# Side-chain preferences of a minibinder against a DUF6892 protein

The target is a DUF6892 domain-containing protein from Pseudonocardiaceae, possibly a single domain of it: MSQPIPFTDTNFKLAVVQELMYNQDLLPEFDLREYAAQQGFTYDAGSVEAVPEALAYFEALEVPVELADKITEIEMDGGNEIYLEIAPNWDGEDGLFDVDEFADLRHFPNLKSMTLLYTGNEEALETLRARGIEADWL

The starting design is a 73-residue helical minibinder: MEELVKRTINFSFKKAEKVKDEEKREEFKRTLVEDQKTVKRIMKLDPEEQEIQLKILINIVWAELREIKKAAR

Co-folded model of the target and the binder:
Amino acid sequence: MSQPIPFTDTNFKLAVVQELMYNQDLLPEFDLREYAAQQGFTYDAGSVEAVPEALAYFEALEVPVELADKITEIEMDGGNEIYLEIAPNWDGEDGLFDVDEFADLRHFPNLKSMTLLYTGNEEALETLRARGIEADWL
Amino acid sequence: MEELVKRTINFSFKKAEKVKDEEKREEFKRTLVEDQKTVKRIMKLDPEEQEIQLKILINIVWAELREIKKAAR
């Protein structure tokens, strides 16, 4: 009965889940096409917006607190499978996956570097660097 | 869109350097150089066509980045 990490920012959670699920293979992989077939819904494969069922899956996904120590880096970039599993035709021109706040950093004592989707908010980089994290825009 | 594509290509070069297989690493790097040349050609088009072509290119570059990251894992 592991307790889940209590995320407060969905987009921060998505970046963490990318690292655990797709990069490190520590969580069972989510595949939108398979999930839709299993659950019996259809979706727009050309959607630039989030497919609601996919976003809801990740919002409900419980990440055991024991996995928090595995996070040493977070990279937010268009090569991340999780973004395209949620928004199959996402093009990076909106703020769909931008991270707005960093309260969830408290859960990740081993996090040493972050690459962020560009927003221009230099205060975000200052906040991360003040916490000892090597932070840069994508 | 131009800046997003350029940033993605630059990031992809950094990830490609981590690919241990020399043949794959050099092939990835050649592809990324061609993407840089493609950006330069696109920027000579009129603005409406630039936007269309950059959106096509970013999807190609992101697919390449995914393959590079898998090869580097």

The target site is acidic. It spans a strand bearing Glu75 and Asp77, loops at Gly78–Asn80 and Asn89–Glu93, the helical residues Tyr22, Asn23 and Glu81, and a patch formed by Tyr118 and Leu138. The binder faces it with helices 1 and 3.

All structures and effects described here come from a structure prediction model and may not reflect real binding. Each variant is compared with the parent sequence, the best design up to that point, and its edits are carried forward only where stated.

## Helix 3 and the chain termini

The first variant combines p.Ile58Val and p.Lys70Pro in helix 3 with the terminal p.Arg73Asn, and predicted affinity decreases sharply. No reliable complex emerges. Binder Ile58 and Lys70 only graze the target in the parent sequence, whereas Arg73 hydrogen bonds to target Tyr22 and Asn23 and pairs with Glu81. Losing that reach could matter, as could a helix-breaking proline.

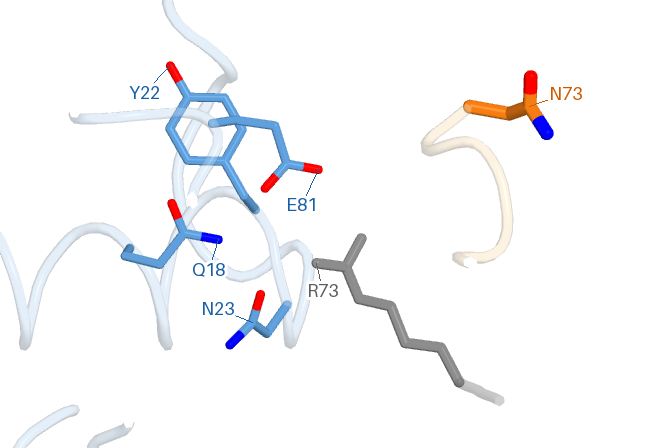
The p.Arg73Asn edit, overlaid on the parent pose near Tyr22, Asn23 and Glu81, with the old side chain gray, the new one orange and target residues blue. Here and below, any dashes link polar atoms that lie close in one sampled model; the text counts only contacts that most of the models share.

With p.Lys69Arg, in helix 3, the design is less likely to bind, by the model. The lysine forms a salt bridge with target Asp77 and a hydrogen bond with Asn80, but the arginine variant cannot be placed with confidence. Since the charge is unchanged, the larger guanidinium group may fit poorly.

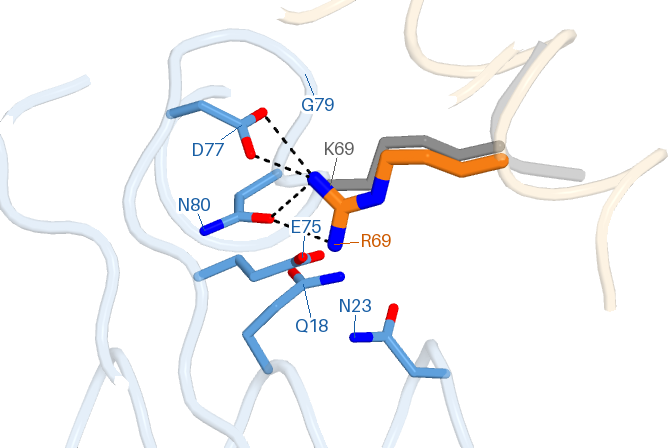
The p.Lys69Arg edit near target Glu75, Asp77 and Asn80.

A variant joining p.Arg7His and p.Lys15Asn in helix 1 to p.Lys69His underperforms badly in silico, and its position is uncertain. It gives up the arginine lying against target Tyr118 and Leu138, and the lysines paired with Glu75 and Asp77. Less positive charge against an acidic surface is a plausible collective cause.

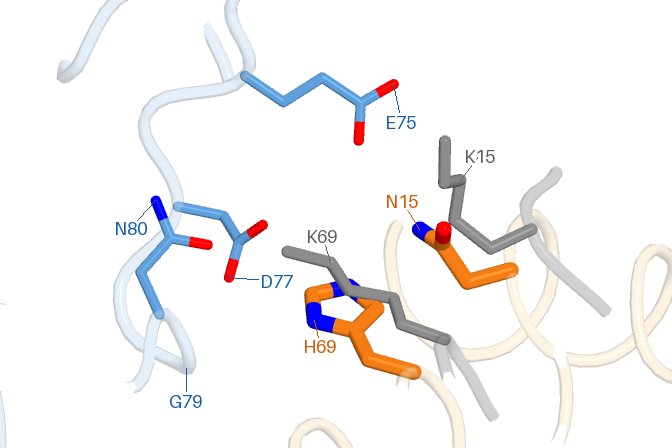
The p.Lys69His and p.Lys15Asn edits near target Glu75, Asp77 and Asn80.

At the N-terminus, p.Met1Ile decreases predicted affinity. Isoleucine keeps methionine's contact with target Glu93 and adds a backbone hydrogen bond to it. However, binder Lys55 loses its salt bridge to target Asp91, which may outweigh both that bond and the easing of a like-charge approach between binder Glu51 and Glu93.

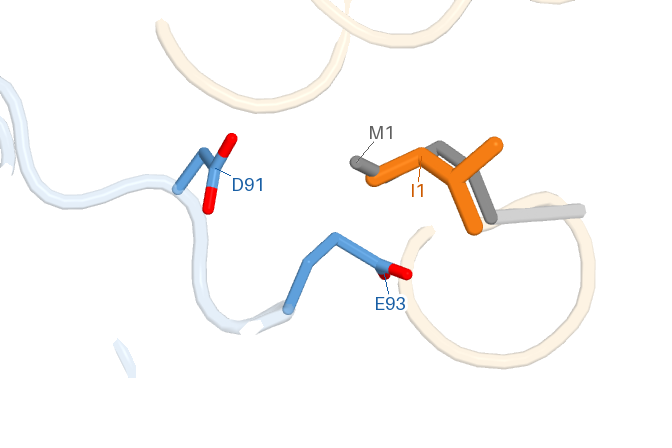
The p.Met1Ile edit beside target Asp91 and Glu93.

At the other end, p.Arg73Leu underperforms in silico. Leucine cannot reproduce arginine's bonds to target Tyr22, Asn23 and Glu81 and finds no lasting partner, while binder Leu65 slips off target Gly79. This corner appears to suit a long polar side chain.

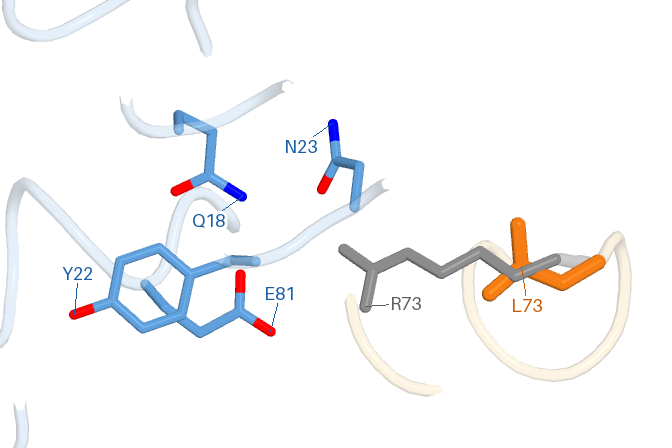
The p.Arg73Leu edit near target Tyr22, Asn23 and Glu81.

## Helix 1 against the target's loop and strands

Early in helix 1, p.Leu4Asn leaves predicted affinity essentially unchanged. Leucine rests against target Gly92, whereas asparagine hydrogen bonds to Glu93 and the Asp91 backbone. The polar contacts seem to be an even trade for the nonpolar one.

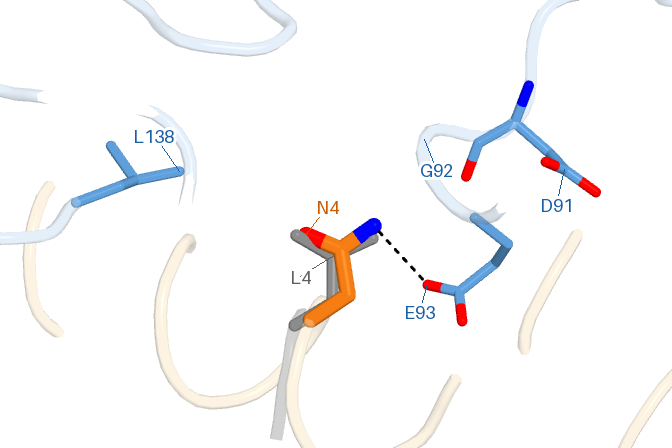
The p.Leu4Asn edit beside target Asp91, Gly92 and Glu93.

The p.Leu4Asp variant also performs on a par with the parent sequence in silico. Aspartate makes no persistent contact, and binder Arg7 loses its hydrogen bond to the target Leu138 backbone. Neither that bond nor leucine's contact appears essential.

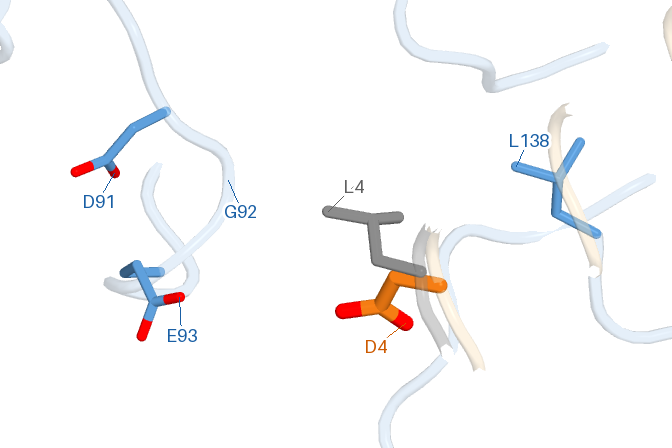
The p.Leu4Asp edit near target Asp91, Gly92 and Glu93.

Together, p.Leu4Met, p.Phe11Leu and p.Arg73Lys make the design much less likely to bind, by the model, and leave no dependable pose. The variant removes the helix 1 ring that covers target Glu75, Asp77 and Leu138, and shortens the terminal side chain reaching Asn23 and Glu81. Either could contribute, but no edit is isolated.

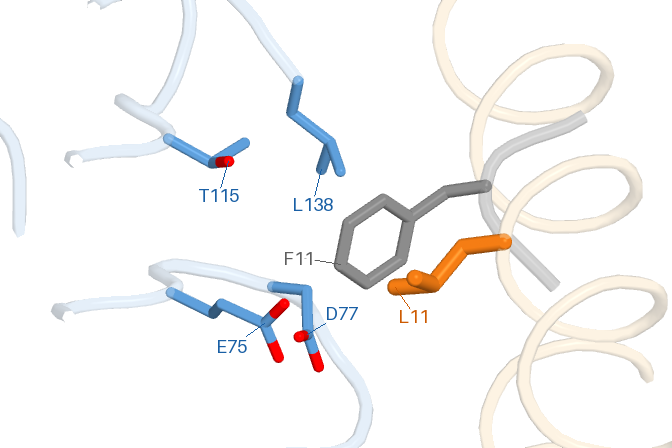
The p.Phe11Leu edit near target Glu75, Asp77, Thr115 and Leu138.

## Helix 3 across the target loops

Predicted affinity decreases steeply with p.Trp62Ser, in the middle of helix 3. Tryptophan spans target Gly78, Trp90, Asp91 and Gly92, and with serine the model finds no convincing arrangement. Glycines leave backbone exposed for a flat ring to lie on, a surface serine is probably too small to cover.

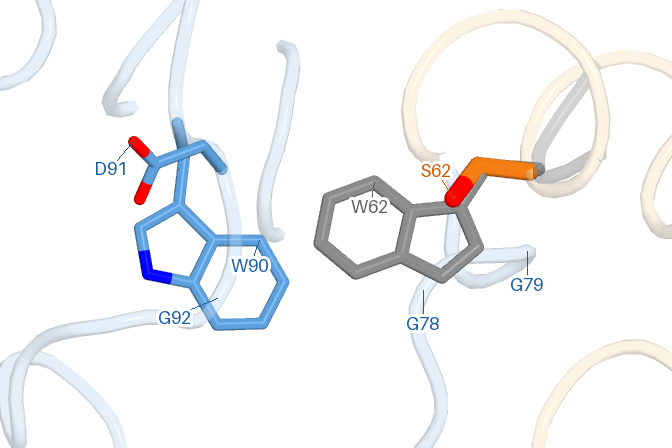
The p.Trp62Ser edit, overlaid on the parent pose near target Gly78, Trp90, Asp91 and Gly92.

One turn along, p.Arg66Trp underperforms in silico. The indole contacts target Gly79 and Glu81 but lacks arginine's hydrogen bond to the Gly78 backbone. Binder Arg7, Phe11 and Arg73 also lose interactions, suggesting that the bulky ring shifts the whole interface.

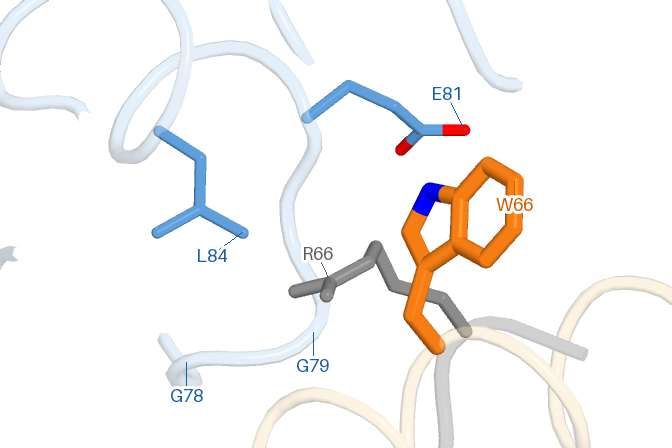
The p.Arg66Trp edit near target Gly78, Gly79 and Glu81.

Combining p.Ile58Asn, p.Leu65Tyr and p.Arg73His makes binding far less likely, by the model, and the complex is poorly defined. Binder Leu65 sits against target Asp77 and Gly79, where tyrosine may be too large, although the loss of the terminal arginine's bonds could also be responsible.

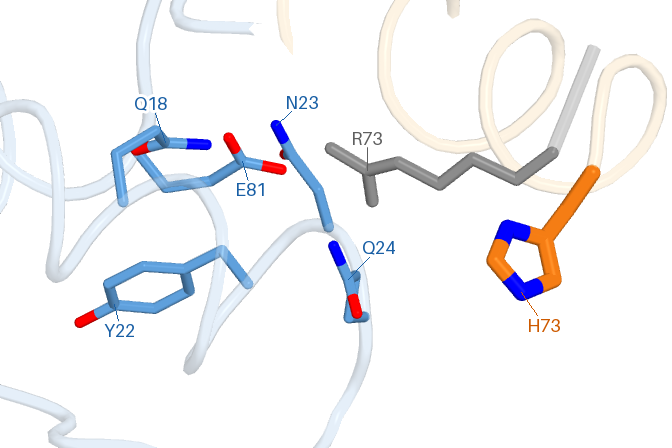
The p.Arg73His edit near target Tyr22, Asn23 and Glu81.

Also in helix 3, p.Asn59His increases predicted affinity. Asparagine only brushes target Asn89 and Trp90, whereas histidine lies against Asn89 and hydrogen bonds to the Trp90 backbone. Binder Trp62 gains contact with target Leu84, though Arg73 loses its salt bridge to Glu81. The polar ring seems to bridge a gap to the loop, and this variant becomes the parent sequence.

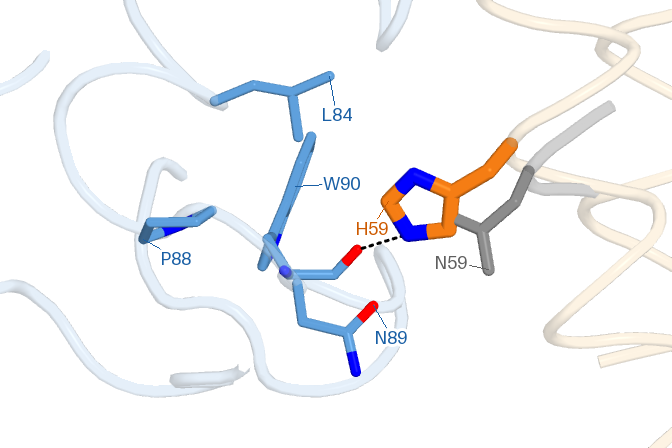
The p.Asn59His edit beside target Asn89 and Trp90.

## Aromatic positions and their surroundings

In helix 1, p.Phe11Tyr outperforms the parent sequence in silico. The ring stays against target Asp77, Thr115 and Leu138, while contact with Glu75 gives way to a hydrogen bond with Asp77. A hydroxyl serving that carboxylate probably explains the gain, even though binder Lys69 loses its bond to target Asn80. The edit is carried forward.

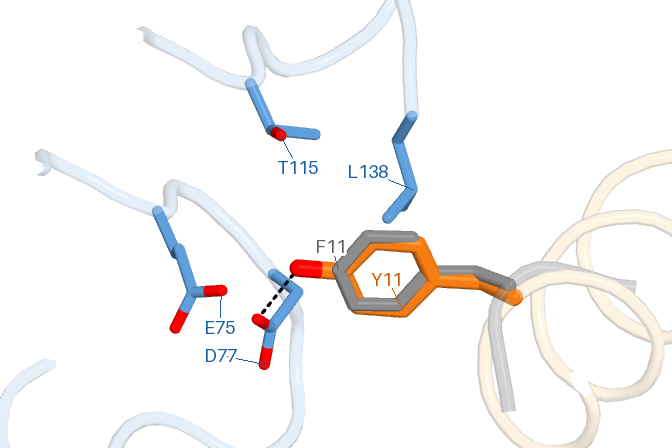
The p.Phe11Tyr edit near target Asp77, Thr115 and Leu138.

With p.Leu4Asn, p.Lys37Glu and p.Trp62Phe together, the design is more likely to bind, by the model. Binder Asn4 hydrogen bonds along target Asp91–Glu93, while position 37, in helix 2, has no stable contact before or after. Phenylalanine keeps target Gly78, Trp90 and Asp91 but releases Leu84 and Gly92, and binder Ile58 and His59 gain contact with Asp91. No single edit can be credited, and all three enter the parent sequence.

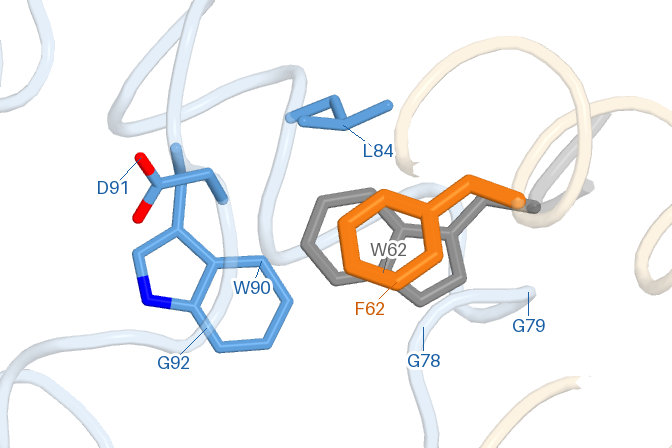
The p.Trp62Phe edit near target Gly78, Leu84, Trp90 and Asp91.

Predicted affinity decreases greatly when p.Lys55Glu, p.Leu65His and p.Arg66Ser are combined in helix 3, and no trustworthy pose remains. The first turns the salt bridge with target Asp91 into a potential repulsion. The others replace side chains covering target Asp77–Gly79 and Glu81, so the damage may be shared.

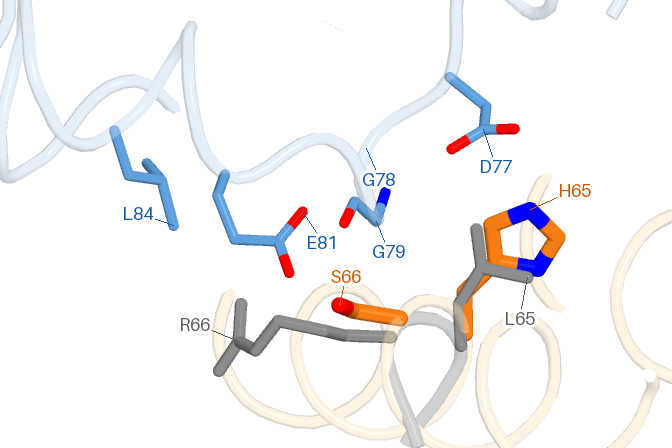
The p.Leu65His and p.Arg66Ser edits, overlaid on the parent pose near target Asp77, Gly78, Gly79 and Glu81.

Back in helix 1, p.Arg7Trp underperforms in silico. Arginine lies along target Tyr118 and Leu138, but tryptophan makes only glancing contact with Leu138. A long, flexible side chain appears to follow this patch better than a rigid ring.

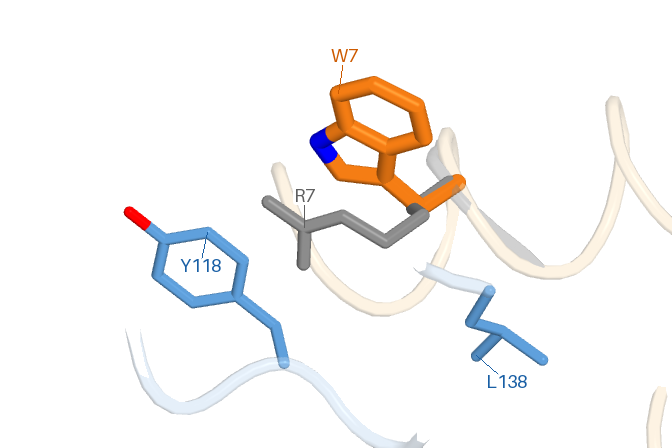
The p.Arg7Trp edit near target Tyr118 and Leu138.

The p.His59Ser variant is less likely to bind, by the model. Histidine hydrogen bonds to target Asn89 and Trp90 and touches Asp91, whereas serine scarcely reaches Asn89. The salt bridge from binder Arg73 to target Glu81 returns without making up the loss. Like the original asparagine, serine seems unable to fill the gap.

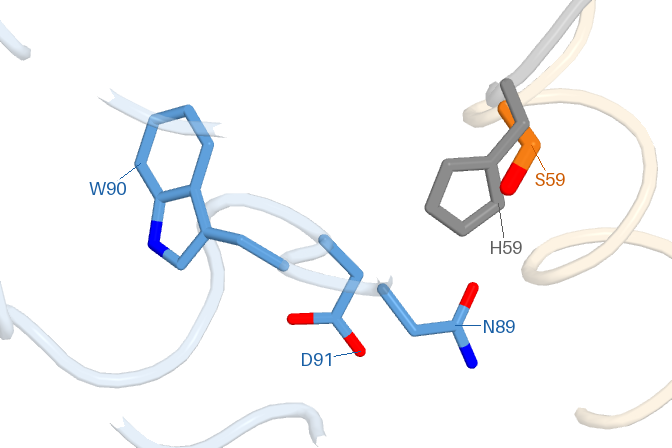
The p.His59Ser edit near target Asn89, Trp90 and Asp91.

Reverting with p.Phe62Trp makes no appreciable difference to predicted affinity. Tryptophan regains target Leu84 and Gly92, while binder Asn4, Ile58 and His59 each give up some contact with the Asn89–Glu93 loop. Either ring evidently serves, so phenylalanine alone is unlikely to explain the earlier combined gain.

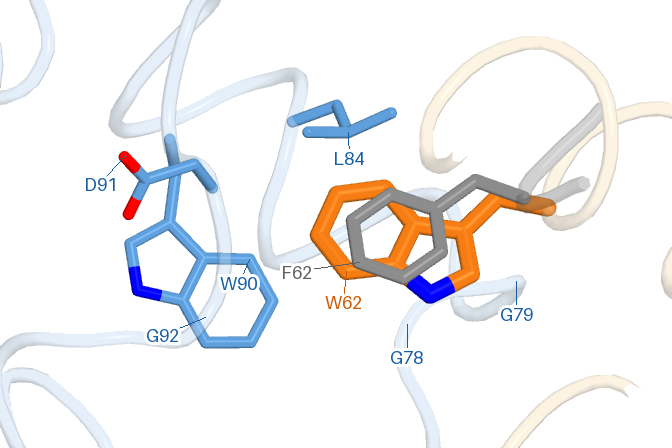
The p.Phe62Trp edit near target Gly78, Leu84, Trp90 and Gly92.

A variant with p.Asn4Lys, p.Phe62Ser and p.Lys69Arg underperforms severely in silico and cannot be docked reliably. It replaces the asparagine bonded to target Asp91–Glu93, the central ring, and a lysine that now pairs with both Glu75 and Asp77. Serine at 62 and arginine at 69 were each unfavorable alone in the starting design, so both probably contribute.

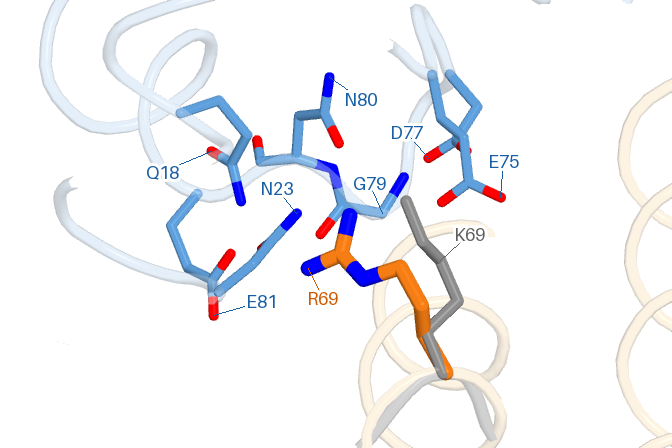
The p.Lys69Arg edit, overlaid on the parent pose near target Glu75, Asp77 and Asn80.

## The assembled interface

The best design carries p.Leu4Asn, p.Phe11Tyr, p.Lys37Glu, p.Asn59His and p.Trp62Phe. It far outperforms the starting design in silico, and its interface is modelled with confidence.

Its sequence is: MEENVKRTINYSFKKAEKVKDEEKREEFKRTLVEDQETVKRIMKLDPEEQEIQLKILIHIVFAELREIKKAAR

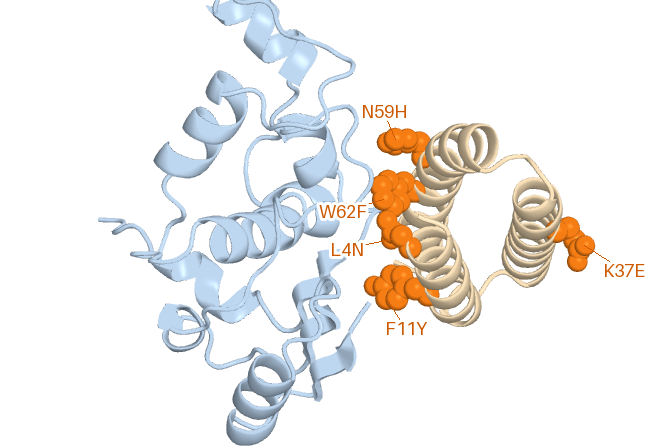
The final complex, with the target pale blue, the binder pale orange and side chains that differ from the start as orange spheres.

The predictions favor three rings on the binder: phenylalanine or tryptophan at 62 over target Gly78 and Trp90, histidine at 59 bonding to Asn89 and Trp90, and tyrosine at 11 bonding to Asp77. Around them, they favor long basic side chains, with Lys69 at target Glu75 and Asp77, Arg7 along Tyr118 and Leu138, Arg66 beside Gly79, and Arg73 at Asn23. Binder Lys15 and Lys55 supply further salt bridges and Leu65 covers target Asp77–Gly79, though these were edited only in combination. Position 4 accepts leucine, asparagine or aspartate.

The predictions argue against serine at 59 or 62, tryptophan at 7 or 66, isoleucine at 1, leucine at 73 and arginine at 69. Positive charge suits this acidic site in the model, but the shape and reach of each side chain appear to matter as well.